Q: The target is a TauD/TfdA-like domain-containing protein from a Gammaproteobacteria bacterium. Where does this 68-residue minibinder sit on it?

Target: MTWHPTPPWITMLHARTIPLSGGDTAYANQHLAYESLDRASRDKRRMFRRNLATQEELTGLRAFHVGKGFGEHVPDSVHPVVRTHDETGRKALFINPEFTSHIVDVTERDSERLLWPLWLHAITEEFTYRHHWATGDLVIWDNRSVMHTAILDYDEPRSMSRIVIQGNVPV

Starting binder: MIRFVIIDDDVSVKIYDIESLRELERRVRRFLLRRFRREGLPPYLAFAMPVPDRDGREYVLEVDLRKQ

A model of the two together, with the target as the first chain:
């Protein structure tokens, strides 16, 4: 997702076969995650917040995203760590632990120290809706605002249909 | 049968219990048209998605924003 040169705009996901238990999807709002950074970095009650970057500290940082897809010609990409929503002007964290490898132009150690707390913050339950699937469910979301994570806690068949609407179609 | 969930840009989750595929089409179309309009984009979108019902029959959700 974050690796795509034209990241998706809207995704629809339809549940065809759902395990008896498990297989939830978590949807975390990345606008709220970004907007709460300065308050959260002052809250020392959680260990990871001791190293959590402020909004100012993230300004201008870019991250490398590893391309994933069919074939070997899916390009890697570099995107801002903070993304501005084209429609609303709201800023969001634009990182994904599956695809984001490192922050560019810093040491590997500094990249890890910045990214790990951000990841834990970005999926905090305060910003998260957890969807418990039933067969026939249809969920639609804005990929520019939401990071989603399938929870792999099942061993029975799970089948979904997906439609992805392209976000940046050239004119 | 069909639960339709919208997760919008403010984490506002809207959940609808949809009893017919015609109603589902209508709600999906309305959401998508609103989003295209908000972006100032022409609604160049059409798709079809098979949706099995609970009786084992397959229905097709068809949405064509070009046909208003």
């Amino acid at each position: 997702m974050t690796w795509h040169p034209t990241p998706p705009w809207i995704t629809m996901l339809h549940a065809r076969t759902i395990p008896l238990s498990g297989g939830d999807t978590a949807y975390a709002n990345q606008h709220l995650a970004y907007e709460s950074l300065d308050r959260a970095s002052r809250d020392k009650r959680r260990m990871f917040r001791r190293n959590l970057a402020t909004q100012e500290e993230l300004t201008g940082l870019r991250a490398f995203h590893v391309g994933k897809g069919f074939g070997e010609h899916v390009p890697d990409s570099v995107h801002p760590v903070v993304r501005t929503h084209d429609e609303t002007g709201r800023k969001a964290l634009f990182i994904n632990p599956e695809f984001t490898s490192h922050i560019v132009d810093v040491t590997e150690r500094d990249s890890e120290r910045l990214l790990w707390p951000l990841w834990l913050h970005a999926i905090t339950e305060e910003f998260t809706y957890r969807h418990h699937w039933a067969t026939g469910d249809l969920v639609i979301w804005d990929n520019r605002s939401v990071m989603h994570t399938a929870i792999l806690d099942y061993d029975e068949p799970r089948s979904m249909s997906r439609i992805v609407i392209q976000g940046n179609v050239p004119v | 049968m069909i639960r339709f969930v919208i997760i919008d840009d403010d984490v506002s989750v809207k959940i609808y219990d949809i009893e017919s595929l015609r109603e589902l089409e209508r709600r999906v179309r309305r959401f998508l048209l609103r989003r295209f309009r908000r972006e100032g984009l022409p609604p160049y979108l059409a798709f079809a998605m098979p949706v099995p019902d609970r009786d084992g029959r397959e229905y097709v959700l068809e949405v064509d924003l070009r046909k208003q």

A: The site is mostly strands. The binder's first strand pairs with the target's around Leu138 and Ile140, its helix lies over target Trp9 and Ile10, and its third strand reaches target His14 and Arg16. All structures and binding effects here are computed, not measured.

Q: Taking changes as the binder's and contact partners as the target's, what does p.Leu24Met do?

A: Leu24, in the helix, rests against target Leu138. The variant ranks far lower than the start, our initial reference, and has no reliable pose. The spot may need leucine's branched shape.

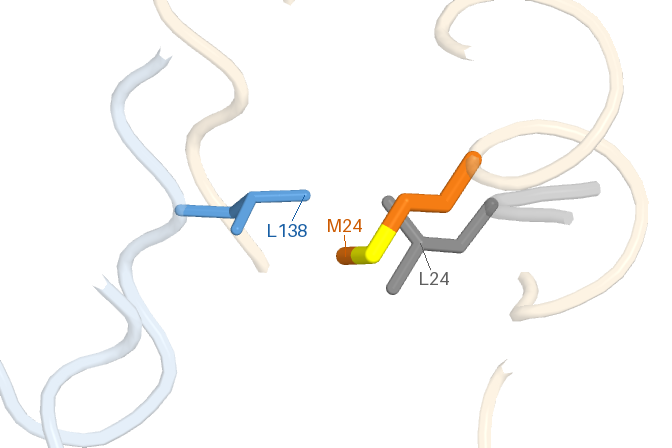
p.Leu24Met beside target Leu138, with the old side chain gray, the new one orange and target residues blue. Only one of the repeated predictions is pictured each time, with dashes for its possible hydrogen bonds; some don't hold up in repeat predictions, and the text doesn't count them.

Q: And p.Glu39Tyr?

A: Helix residue Glu39 touches target Trp9 and Glu87 and forms a salt bridge with Arg144. The ranking is about level, so the reference stays. Tyrosine lies against Trp9 and Asp86; losing the bridge may offset relief from repulsion by Glu87.

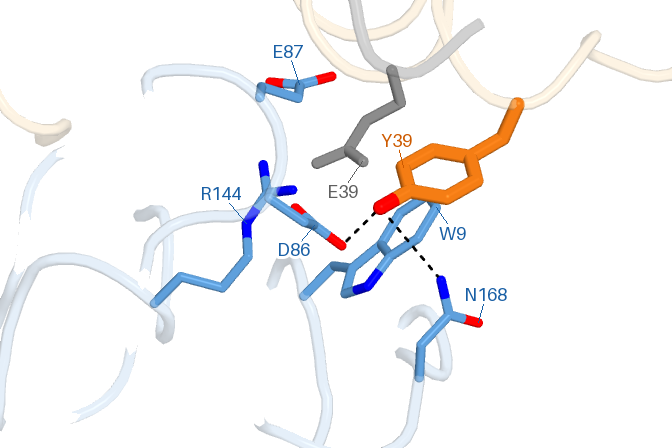
p.Glu39Tyr with target Trp9, Asp86, Glu87 and Arg144.

Q: What about p.Phe4Met/p.Val11Asn/p.Phe31Met?

A: First-strand Phe4 covers target Leu138 and Ile140, second-strand Val11 meets target Asn29 and Leu32, and helix Phe31 touches Ile140. The set is predicted to weaken binding. Met4 loses Leu138 while the other two keep their partners. Thinner hydrophobic packing is plausible, but no change is isolated.

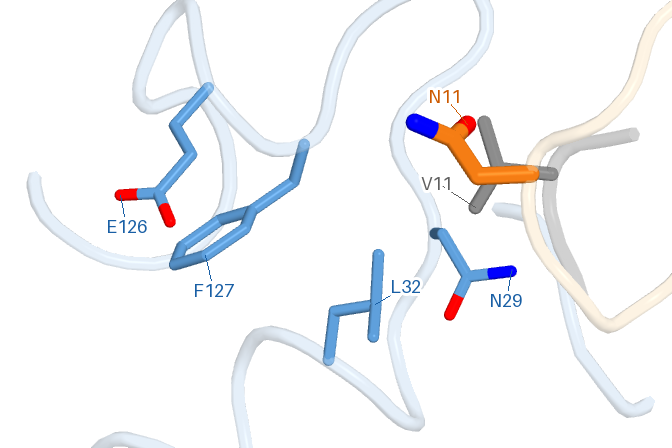
p.Val11Asn near target Asn29 and Leu32.

Q: How does p.Ile2Gly/p.Asp9Ala/p.Glu39Arg fare?

A: Ile2 grazes target Gly136, the loop backbone at Asp9 hydrogen-bonds to Arg90, and Glu39 sits by Trp9, Glu87 and Arg144. The modelled interface improves greatly, and this becomes the reference. Gly2 skims Gly136 and Asp137, Ala9 keeps the backbone bond, and Arg39 bonds to Asn168. Removing negative charge near target acids may help, though the credit cannot be divided.

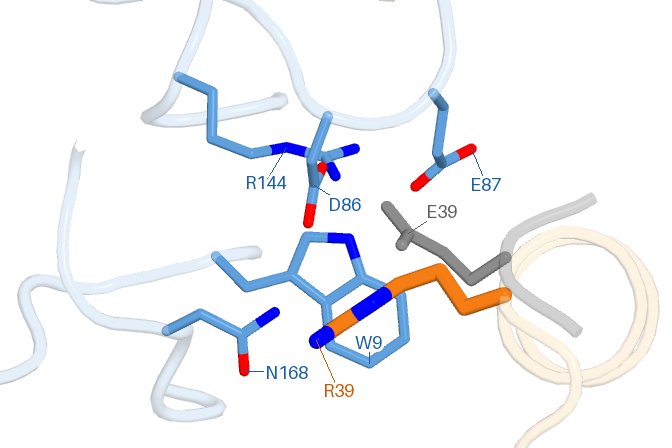
p.Glu39Arg with target Trp9, Glu87, Arg144 and Asn168.

Q: What happens with p.Ile7Lys?

A: First-strand Ile7 nestles among target Tyr27, Tyr129, Val139 and Trp141. Lysine ranks far lower. It touches Trp141 and Val146 but loses the other three, suggesting that this aromatic pocket accommodates charge poorly.

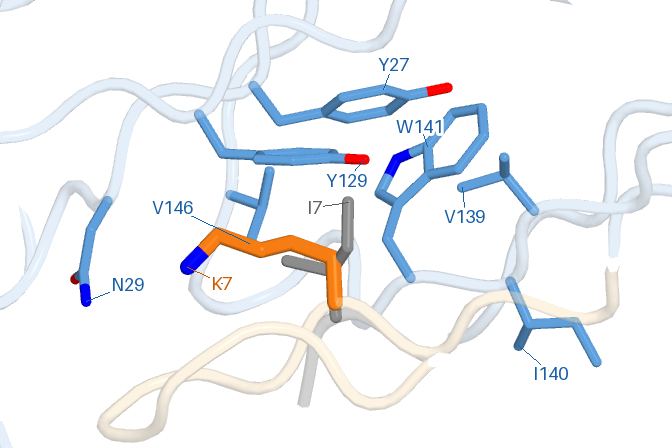
p.Ile7Lys among target Tyr27, Tyr129, Trp141 and Val146.

Q: And p.Val5Lys/p.Val28Trp/p.Leu32Asn?

A: Val5 pairs with the target strand and touches Val139. On the binder helix, Val28 meets Ile140, while Leu32 brushes Ile10, Met12 and Ile165. This is predicted to impair binding severely, and no dependable pose emerges. Charge, bulk and polarity could each disturb these nonpolar contacts.

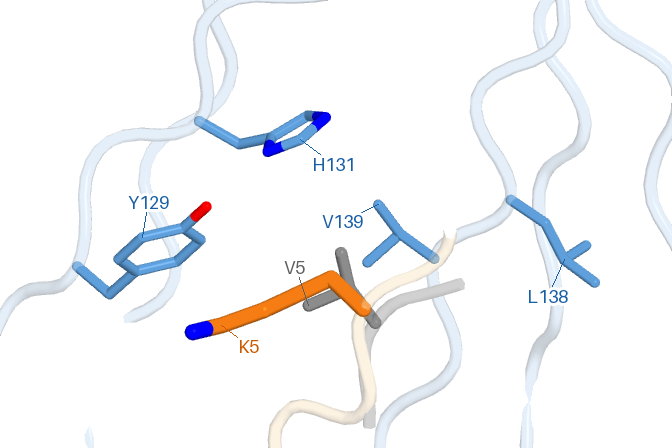
p.Val5Lys near target Tyr129, Leu138 and Val139.

Q: What about p.Leu32Glu alone?

A: Binder Leu32 has only those light contacts. The modelled interface deteriorates sharply, leaving the placement uncertain. Burying an acid beside hydrophobic residues is probably costly, or the leucine may support the binder's own fold.

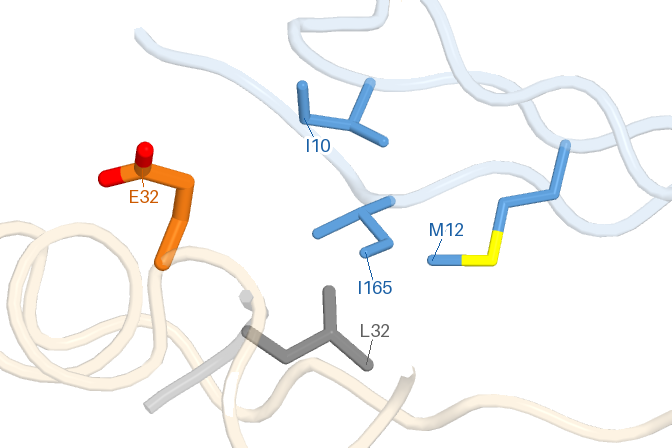
p.Leu32Glu near target Ile10, Met12 and Ile165.

Q: How does p.Phe4Arg/p.Leu24Met/p.Phe47Arg compare?

A: Phe4 and Leu24 share target Leu138, Phe4 also meets Ile140, and third-strand Phe47 covers Met12 and Ile163. It ranks far lower, without a convincing pose. Met24 is already unfavorable alone in the starting design, so the arginines' share is unknown.

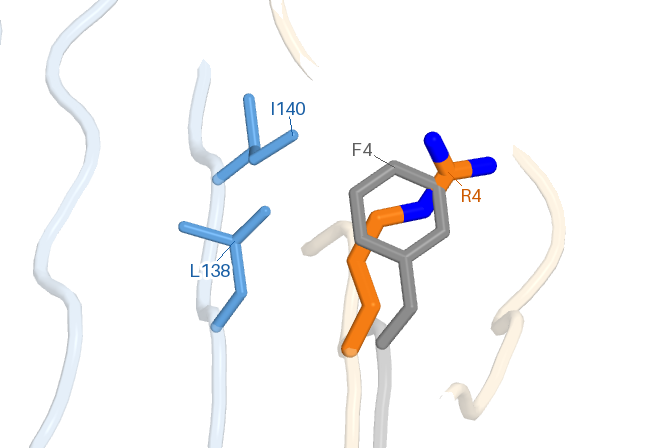
p.Phe4Arg beside target Leu138 and Ile140.

Q: And p.Ile7Asp?

A: Ile7 fills the aromatic pocket and makes backbone bonds to target Ile140 and Asp142. Aspartate is predicted to weaken binding greatly, and the binder cannot be placed reliably. With both charges disfavored, the pocket appears to want a hydrophobic occupant.

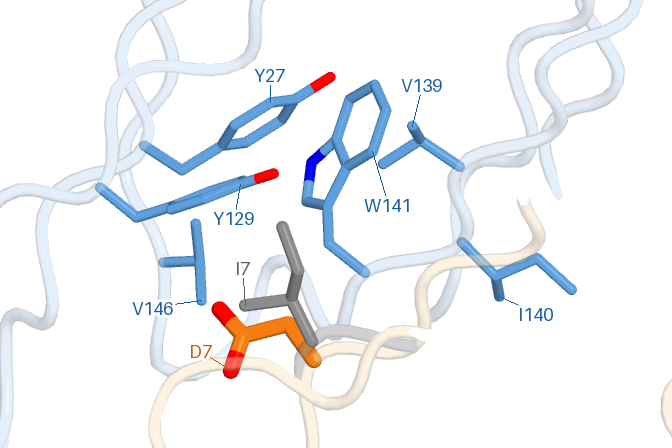
p.Ile7Asp among target Tyr27, Tyr129, Val139 and Trp141.

Q: What does p.Arg39Met do?

A: Arg39 leans on target Trp9 and Glu87 and bonds to Asn168. Predicted binding is essentially unchanged, and the reference keeps arginine. Methionine touches Trp9, Asp86 and Glu87, so neither the positive charge nor that bond seems essential.

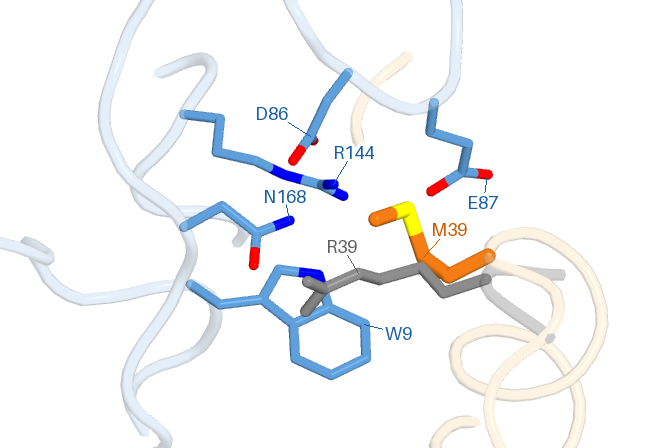
p.Arg39Met with target Trp9, Asp86, Glu87 and Asn168.

Q: And p.Phe36Asn?

A: Helix residue Phe36 lies against target Trp9. This round ranks lower. Asparagine hardly reaches the ring, and binder Leu41 loses it too. A broad nonpolar side chain probably covers tryptophan better than a small amide.

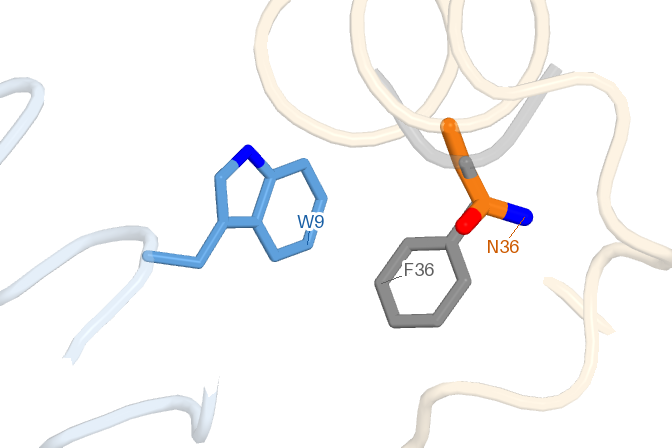
p.Phe36Asn beside target Trp9.

Q: What of p.Ile15Leu/p.Phe36Ala/p.Phe47Leu?

A: Second-strand Ile15 skims target Tyr129, Phe36 meets Trp9, and Phe47 spans Met12 and Ile163. The modelled interface deteriorates greatly, with no trustworthy pose. Removing two aromatic rings is a likely cause, though the effects are not separated.

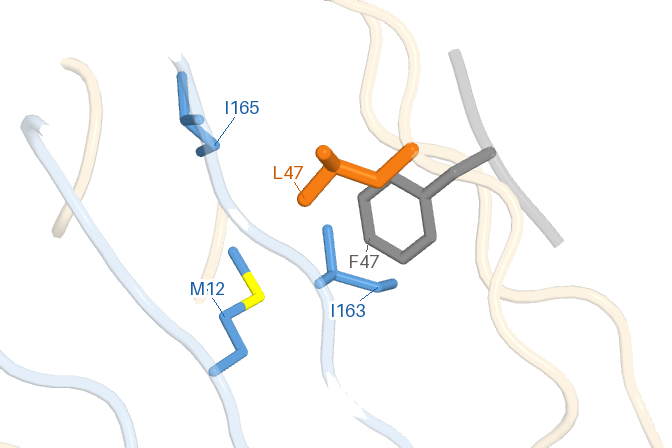
p.Phe47Leu near target Met12, Ile163 and Ile165.

Q: How about p.Phe4Leu?

A: Phe4 sits on target Leu138 and Ile140. Leucine is predicted to strengthen binding and joins the reference. It keeps both partners, while binder Arg35 gains salt bridges to Glu87 and Asp142, and the Ala9 backbone bonds to Ser145. A smaller, branched hydrophobe may let the binder settle more comfortably.

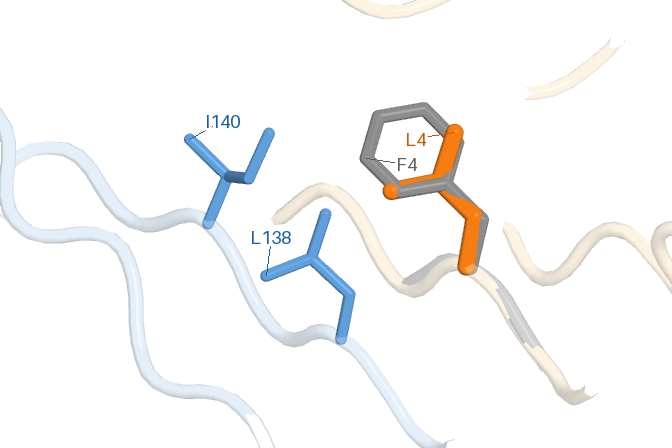
p.Phe4Leu beside target Leu138 and Ile140.

Q: And p.Ala9Asp?

A: Ala9 holds target Ser145 through its backbone. The variant ranks about the same, so alanine stays. Aspartate touches His85 but approaches negatively charged Asp142, effects that may cancel.

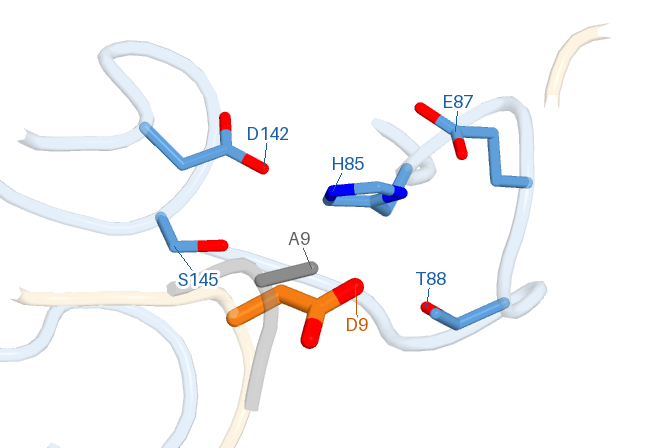
p.Ala9Asp near target His85, Asp142 and Ser145.

Q: What comes of p.Ile7Leu/p.Phe47Pro/p.Glu58Asp?

A: Ile7 contacts target Tyr27, Tyr129 and Trp141, Phe47 covers Met12 and Ile163, and fourth-strand Glu58 pairs with Arg16. The combination is predicted to impair binding heavily. The pose moves; Leu7 retains its partners, but Pro47 and Asp58 lose theirs. Proline may distort the strand, and the shorter acid may fall short of Arg16.

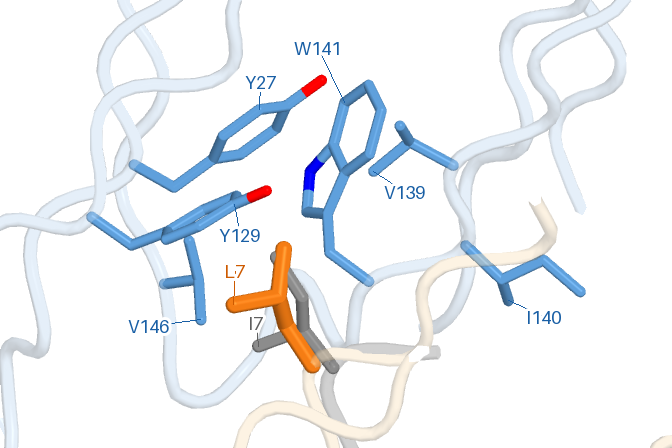
p.Ile7Leu among target Tyr27, Tyr129 and Trp141.

Q: And p.Phe31Val/p.Leu32Pro/p.Phe36Trp?

A: Along the binder helix, Phe31 meets target Ile10 and Ile140, Leu32 meets Met12, and Phe36 meets Trp9. This ranks far lower. The binder shifts, and none of the new residues holds a consistent contact. Proline could break the helix, though it is not tested alone.

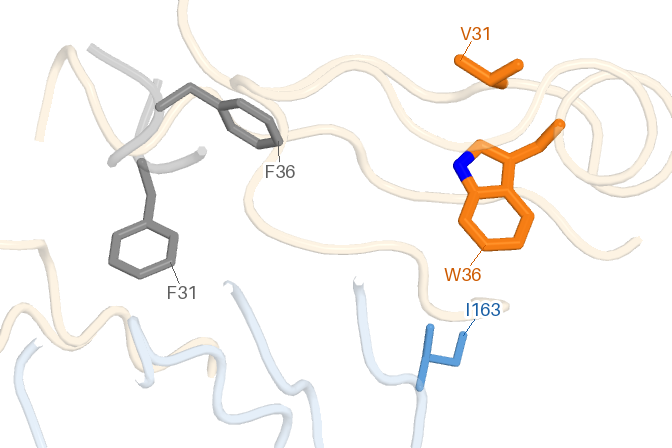
p.Phe36Trp and p.Phe31Val with target Ile163, the old binder overlaid on the new pose.

Q: What does p.Pro52Val do?

A: Third-strand Pro52 rests on target His14 and Arg16. The modelled interface improves, making this the reference. Valine keeps Arg16 and forms a backbone hydrogen bond to His14, plausibly because it has the amide hydrogen that proline lacks.

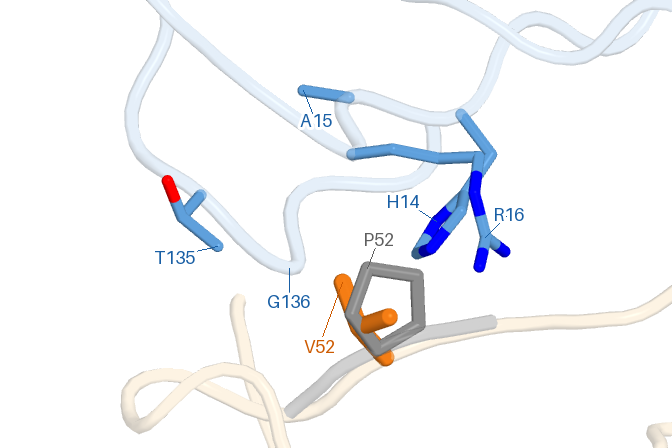
p.Pro52Val beside target His14 and Arg16.

Q: How does p.Val11Ser/p.Leu32Trp/p.Val52Asp fare?

A: Binder Val11 touches target Asn29, binder Leu32 touches Met12, and Val52 engages His14 and Arg16. Together the changes are predicted to weaken binding greatly. Ser11 bonds to Asn29 and Trp32 reaches Ile10, Met12 and Ile165, but Asp52 only grazes Arg16. Binder Val28 and Arg35 lose packing, so tryptophan may wedge the helix away.

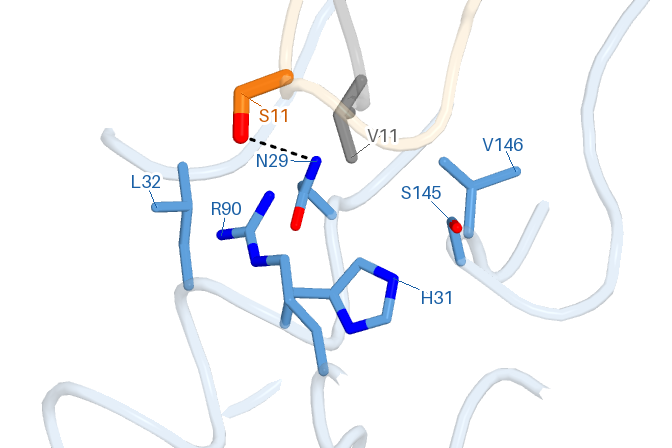
p.Val11Ser near target Asn29, His31 and Leu32.

Q: And p.Ile6Val/p.Val51Pro/p.Glu58Ile?

A: Ile6 brushes target Ile140, Val51 lies on His14, and Glu58 bridges to Arg16. The design ranks far lower. Val6 keeps its faint contact, while Pro51 and Ile58 have no lasting partner. Strand distortion and the missing salt bridge may both contribute.

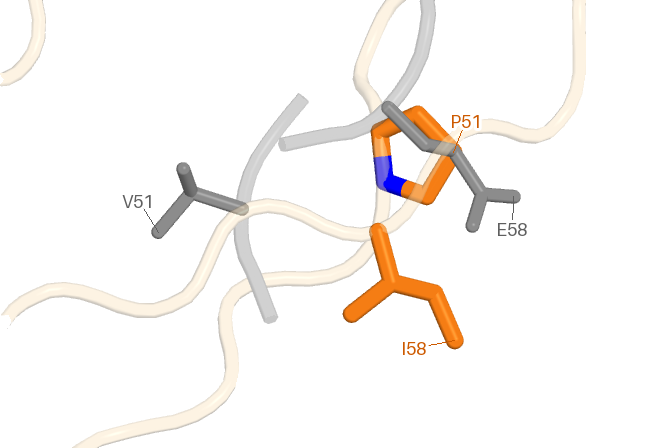
p.Val51Pro and p.Glu58Ile, with the old binder overlaid on the new pose and no target residue near enough to draw.

Q: Which design stands highest overall?

A: The one carrying p.Ile2Gly/p.Phe4Leu/p.Asp9Ala/p.Glu39Arg/p.Pro52Val. It ranks far higher than the start, and its interface is predicted with confidence.

Its sequence: MGRLVIIDADVSVKIYDIESLRELERRVRRFLLRRFRRRGLPPYLAFAMPVVDRDGREYVLEVDLRKQ

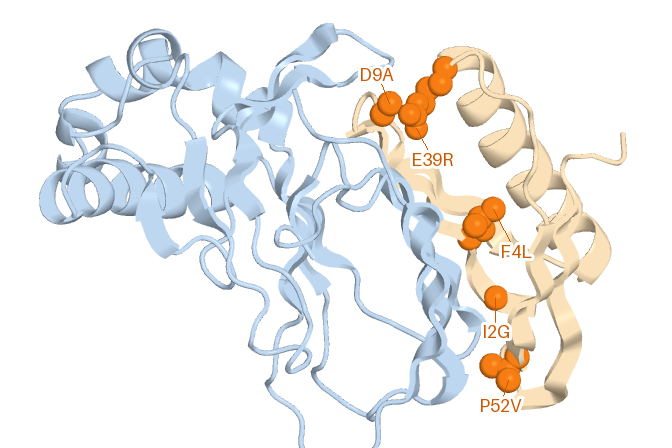
The final complex, with the target pale blue, the binder pale orange and side chains that differ from the start as orange spheres.

Q: So what does this target want from a binder?

A: The predictions favor a first strand paired with target Leu138, Ile140 and Asp142 and carrying branched hydrophobes: Leu4, Val5 and, in the aromatic pocket, Ile7. On the binder helix they favor keeping Leu24 and a nonpolar face of Val28, Phe31, Leu32 and Phe36, with Arg35 and Arg38 facing target Glu87. Further along the binder, Phe47 covers target Met12 and Ile163, Val51 and Val52 meet His14, and Glu58 pairs with Arg16.

Binder positions 9 and 39 appear tolerant. The predictions argue against charge at 7 or 32, methionine at 24 and a small polar residue at 36. Less certainly, since the evidence comes from combined changes, they also disfavor tryptophan at 28 or 32 and new prolines in the contacting helix or third strand.